Target, a DUF1876 domain-containing protein from Streptomycetaceae: MPRTGEWSVRLYLFEEDRTTKARMVLDTGTASLTGHGSAQCRPEDVDVPEIGDELAGSRAMSDLAAQLMKTAYDDLDGVRASAHGRRRESDRPLGHPVT

Starting antibody Fv: VH: EVQLVESGGGLVQPGGSLRLSCAASGFTNIFYDMHWVRQAPGKGLEWVASIYVRLGDTYYADSVKGRFTISADTSKNTAYLQMNSLRAEDTAVYYCARTEGSLFIKYWGQGTLVTVSS VL: DIQMTQSPSSLSASVGDRVTITCRASQSIDEFVAWYQQKPGKAPKLLIYSASNLQSGVPSRFSGSRSGTDFTLTISSLQPEDFATYYCQQGLFFPWTFGQGTKVEIK

Binder residues carry H: (heavy) or L: (light), target residues have no prefix, and numbering is sequential along each chain. The site spans a strand face, including Arg10, Tyr12, Phe14, Arg23, Val25, Thr34 and His36, and the helical residues Asp63, Gln67 and Lys70. The light chain sits on the strands, while the heavy chain reaches both surfaces.

However plausible they look, all structures and binding effects here are computed, not measured. Each variant is compared with the template, meaning the best design so far.

## Variant 1

With methionine in place of H:Arg54, glutamine in place of H:Leu103 and tyrosine in place of L:Glu31, predicted affinity falls. No reliable pose emerges, but removing the charges that pair with Asp63 and Arg10 is a plausible cost.

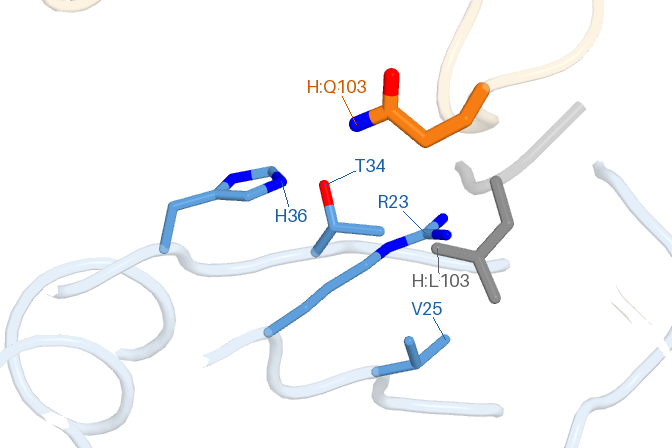
Glutamine (orange) in place of H:Leu103 (gray), with target residues Arg23, Val25, Thr34 and His36 (blue). Throughout, dashed lines are the polar contacts of just the one model drawn; only those that persist from model to model count as bonds in the text.

## Variant 2

The variant with proline in place of H:Leu55, glycine in place of L:Phe93 and leucine in place of L:Phe94 is predicted to perform worse than the template. Its placement is uncertain. The original leucine lies against His36 and Asp63, and the rings cover Tyr12, Phe14 and Arg23, so lost packing may be responsible.

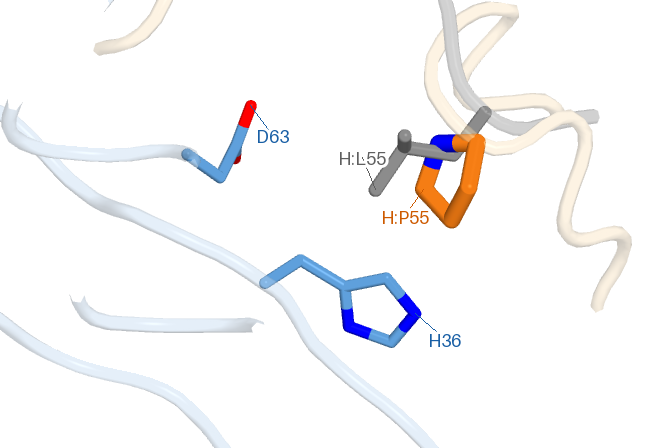
Proline in place of H:Leu55, on the template's pose, with His36 and Asp63.

## Variant 3

Lysine in place of H:Tyr52, arginine in place of H:Tyr59 and phenylalanine in place of H:Gly101 weaken modelled affinity. Both tyrosines rest on His36, and flexible cations may replace them poorly, especially near Lys21. There is no dependable pose to check this against.

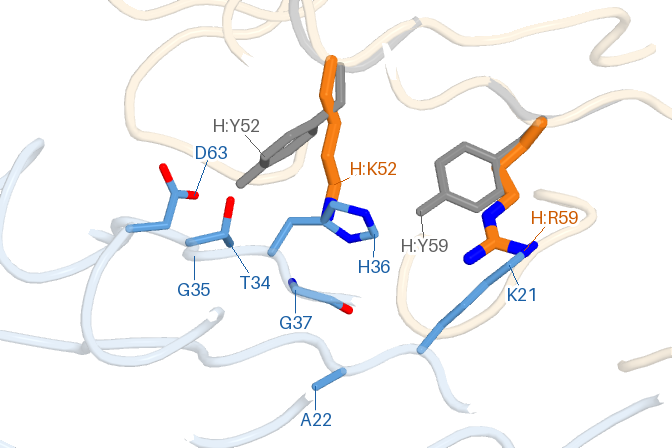
Lysine and arginine in place of H:Tyr52 and H:Tyr59, on the template's pose, with Lys21, His36 and Asp63.

## Variant 4

When you put valine in place of H:Leu103, computed affinity drops. This CDR-H3 leucine lies across Arg23, Val25 and Thr34. Valine is also hydrophobic but shorter, so it probably cannot span that patch, although its own contacts are unresolved.

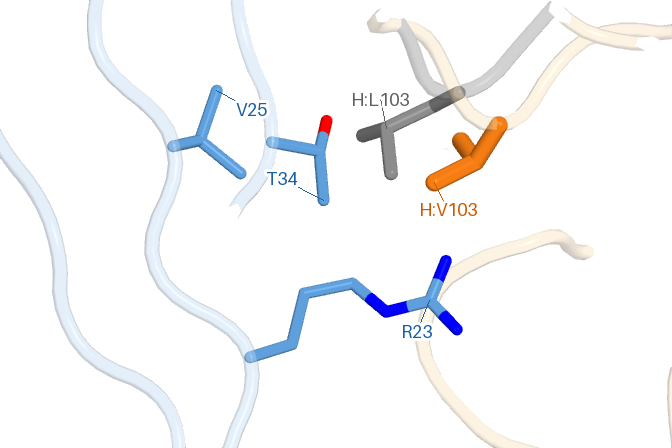
Valine in place of H:Leu103, with Arg23, Val25 and Thr34.

## Variant 5

With tyrosine in place of H:Phe31, serine in place of H:Gly101 and valine in place of L:Asp30, the design is predicted to trail the template. The docking is unclear, but valine cannot keep the aspartate's salt bridge to Arg10 or hydrogen bond to Tyr12, which may contribute.

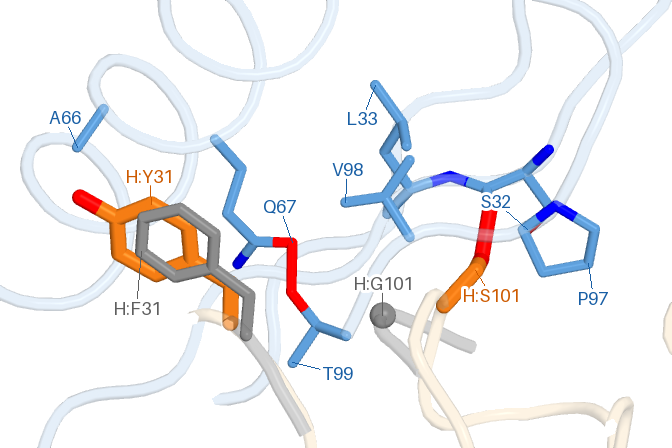
Serine in place of H:Gly101 and tyrosine in place of H:Phe31, with Ser32, Leu33, Ala66 and Gln67.

## Variant 6

Tyrosine in place of H:Phe31, leucine in place of L:Phe32 and glycine in place of L:Phe93 lower expected affinity. The light chain gives up rings that cover Arg10, Tyr12, Phe14 and Val25. That is a likely cost, though no trustworthy pose confirms it.

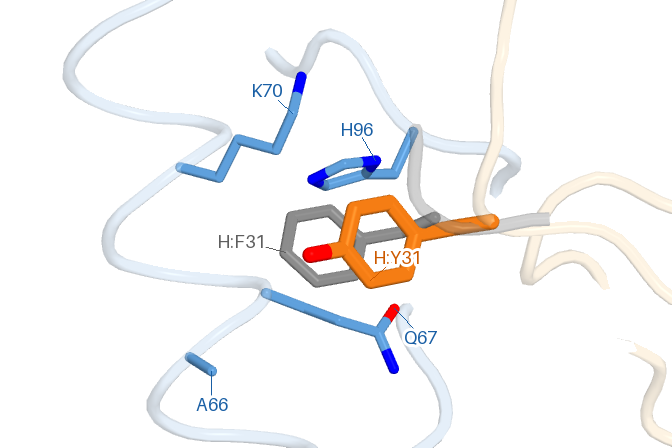
Tyrosine in place of H:Phe31, with Ala66, Gln67 and Lys70.

## Variant 7

Put tyrosine in place of H:Phe31, proline in place of H:Leu103 and glycine in place of L:Phe93, and predicted affinity falls. The complex is poorly defined. Side chains that covered the strands are removed, and proline may also distort CDR-H3.

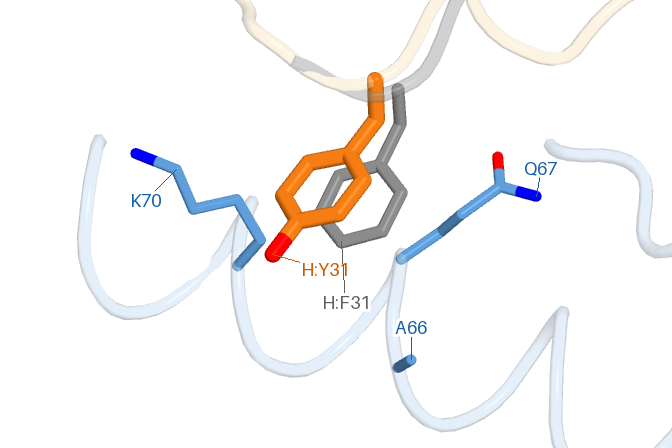
Tyrosine in place of H:Phe31, on the template's pose, with Ala66, Gln67 and Lys70.

## Variant 8

The variant with asparagine in place of H:Gly101, glycine in place of L:Asp30 and leucine in place of L:Glu31 does worse than the template in prediction. Its geometry is unsettled, but stripping Arg10 of its acidic CDR-L1 partners could explain the loss.

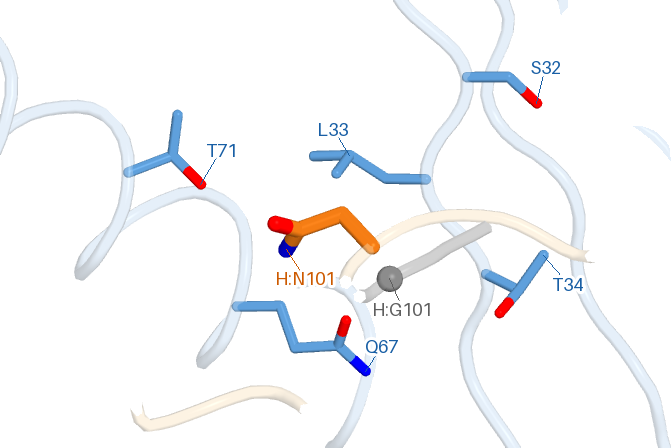
Asparagine in place of H:Gly101, on the template's pose, with Ser32, Leu33 and Thr34.

## Variant 9

Asparagine in place of H:Phe31, proline in place of H:Tyr59 and alanine in place of H:Gly101 leave predicted affinity about as is. Neither asparagine nor proline keeps a stable contact, and alanine only grazes Ser32 and Leu33, where glycine had a backbone hydrogen bond to Thr34. The binder shifts and H:Arg54 gains packing against Gln67, perhaps offsetting some of the losses. The template stays unchanged.

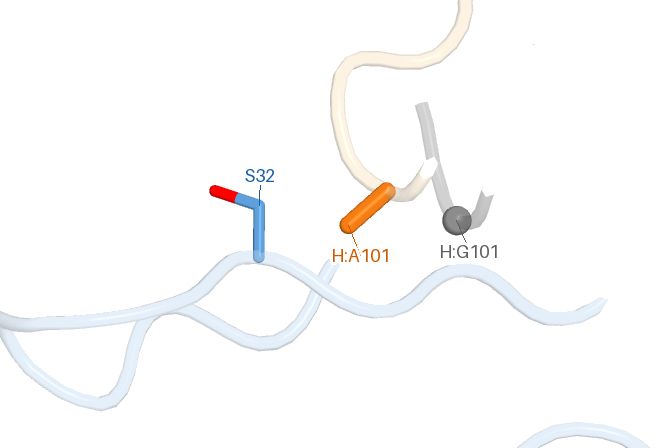
Alanine in place of H:Gly101, with Ser32 and the old binder laid onto the new pose.

## Variant 10

When you put phenylalanine in place of H:Leu55, valine in place of H:Leu103 and serine in place of L:Phe94, modelled affinity declines. No clear binding mode appears. The valine is already unfavorable alone, and serine probably gives up the ring's packing against Arg23.

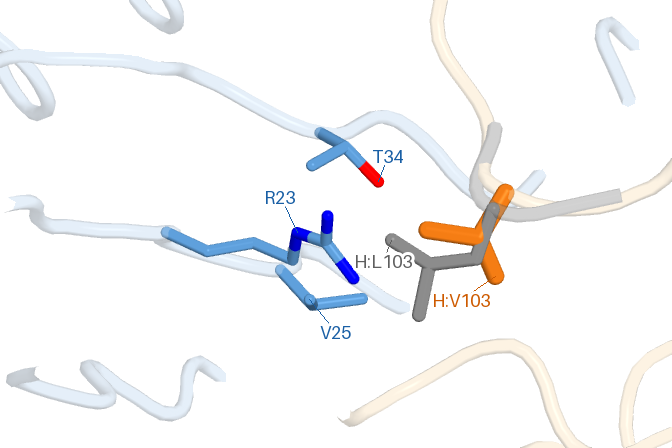
Valine in place of H:Leu103, with Arg23, Val25 and Thr34.

## Variant 11

The variant with tyrosine in place of H:Leu103 is predicted to bind less well than the template, and cannot be placed reliably. Since valine also loses, the patch around Arg23, Val25 and Thr34 seems to prefer leucine's shape to either a shorter branch or a bulky ring.

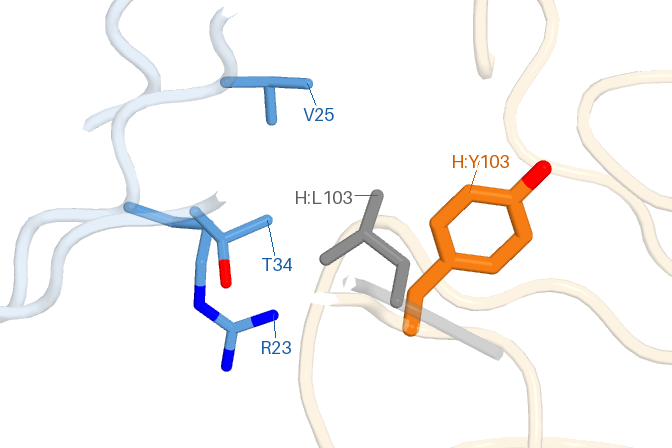
Tyrosine in place of H:Leu103, on the template's pose, with Arg23, Val25 and Thr34.

## Variant 12

Arginine in place of H:Tyr59, tyrosine in place of L:Phe32 and glutamate in place of L:Leu92 weaken computed affinity. Both original light-chain residues press against Tyr12, where burying a carboxylate could be costly. With an uncertain pose and simultaneous substitutions, that remains a guess.

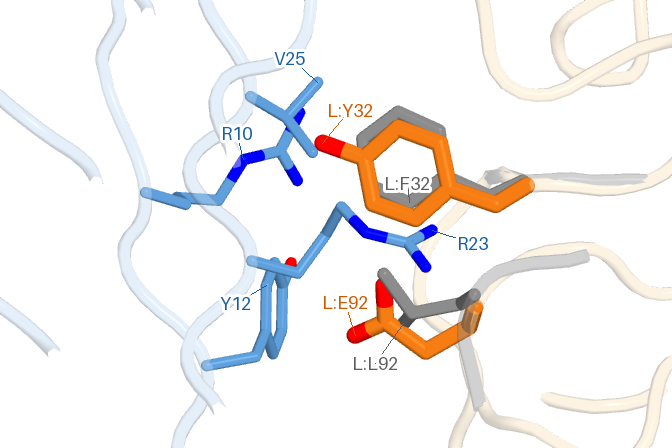
Tyrosine and glutamate in place of L:Phe32 and L:Leu92, on the template's pose, with Arg10, Tyr12, Arg23 and Val25.

## Variant 13

When you put glycine in place of H:Tyr59, predicted affinity rises, and this becomes the template. The CDR-H2 tyrosine lay against Lys21 and His36, hydrogen bonding to the latter, whereas glycine makes no lasting contact.

The binder shifts, bringing H:Ile30 against Asp74, H:Arg54 against Lys70 and H:Leu55 against Ala66. Losses include the salt bridge from H:Arg54 to Asp63. Removing the ring may allow a better overall fit, though the contacts alone do not settle it.

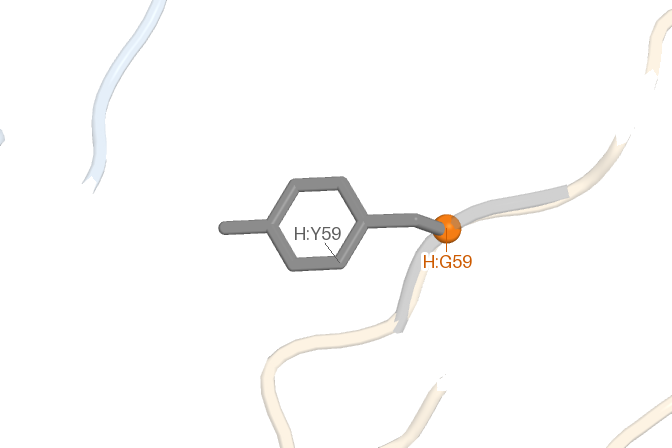
Glycine in place of H:Tyr59, with the old binder laid onto the new pose.

## Variant 14

The variant with isoleucine in place of H:Gly101 is modelled as worse than the template. Glycine just brushes Ser32, Leu33 and Thr34, and isoleucine yields no convincing pose. A bulky branched residue may crowd this spot or strain the loop, whereas the smaller alanine is tolerated in variant 9.

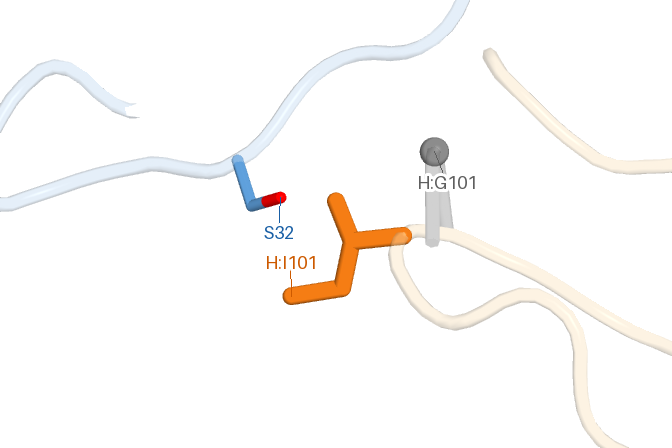
Isoleucine in place of H:Gly101, with Ser32.

## Variant 15

Lysine in place of L:Pro95 greatly improves predicted affinity and is carried forward. The proline only skims Lys21, and lysine has no consistent partner in this model, so direct contacts do not explain the gain.

The binder moves again. H:Phe31 gains packing against Ala66 and Lys70, and H:Arg54 recovers its salt bridge to Asp63, while the packing gained in variant 13 disappears. Releasing proline's backbone constraint may let CDR-L3 settle differently.

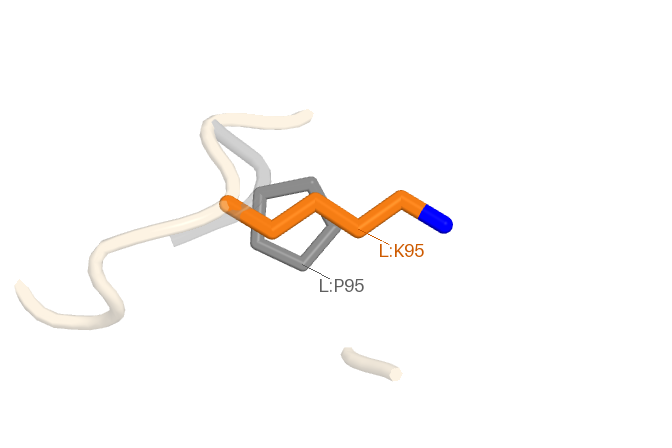
Lysine in place of L:Pro95, with the old binder laid onto the new pose.

## Variant 16

With tryptophan in place of H:Phe31, tyrosine in place of L:Phe93 and leucine in place of L:Trp96, computed affinity rises, and all three enter the template. H:Trp31 keeps the packing against Ala66, Gln67 and Lys70 and adds hydrogen bonding to Asp63, including its backbone. L:Tyr93 stays on Phe14 and adds a hydrogen bond to Glu16. L:Leu96 gives up only a marginal contact with Arg23.

Elsewhere, H:Tyr52 switches its hydrogen bond from Arg23 to Asp63. Rings that both pack and donate hydrogen bonds plausibly suit these acidic spots, but no single substitution can be credited.

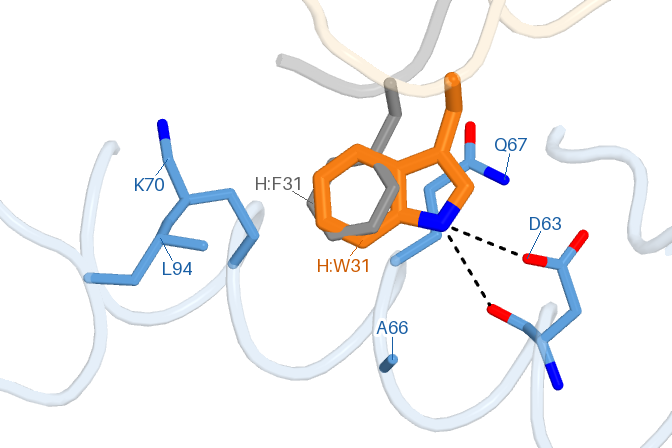
Tryptophan in place of H:Phe31, with Asp63, Ala66, Gln67 and Lys70.

## Variant 17

The variant with aspartate in place of H:Tyr52 is predicted to perform far worse than the template. Aspartate still touches His36 and even hydrogen bonds to it, but loses the tyrosine's packing and hydrogen bond with Asp63. H:Trp31 also loses its bond to the Asp63 backbone. Repulsion between the carboxylates may add to the damage.

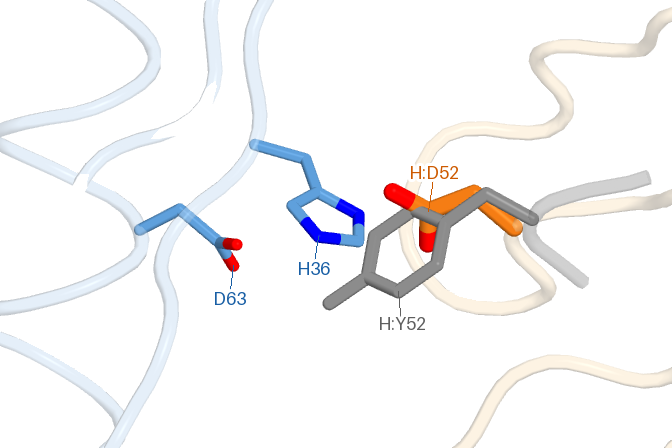
Aspartate in place of H:Tyr52, with His36 and Asp63.

## What the predictions favor

The best design is variant 16, predicted to bind far better than the start. It carries H:Trp31, H:Gly59, L:Tyr93, L:Lys95 and L:Leu96.

Its sequence: VH: EVQLVESGGGLVQPGGSLRLSCAASGFTNIWYDMHWVRQAPGKGLEWVASIYVRLGDTGYADSVKGRFTISADTSKNTAYLQMNSLRAEDTAVYYCARTEGSLFIKYWGQGTLVTVSS VL: DIQMTQSPSSLSASVGDRVTITCRASQSIDEFVAWYQQKPGKAPKLLIYSASNLQSGVPSRFSGSRSGTDFTLTISSLQPEDFATYYCQQGLYFKLTFGQGTKVEIK

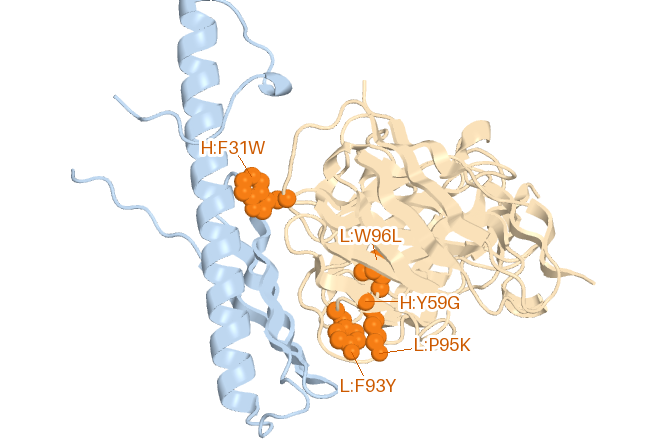
The final complex, with the target pale blue, the binder pale orange and the changed side chains as orange spheres.

On the helical side, the predictions favor aromatic hydrogen-bond donors at H:31 and H:52 and a cation at H:54, all engaging Asp63. On the strands, they favor leucine at H:103 against Arg23 and Thr34, acids at L:30 and L:31 for Arg10 and at H:57 for Lys21, and aromatic or hydrophobic residues at L:32, L:92 and L:93 over Tyr12 and Phe14. Of these positions, only H:52 and H:103 are tested alone.

They also favor glycine at H:59 and lysine at L:95, apparently for how the binder seats, and in the final model that lysine pairs with Glu16. They argue against aspartate at H:52, bulk at H:101, replacing H:Leu103 and, more tentatively, removing the light chain's contacting acids or its rings at L:32, L:93 and L:94.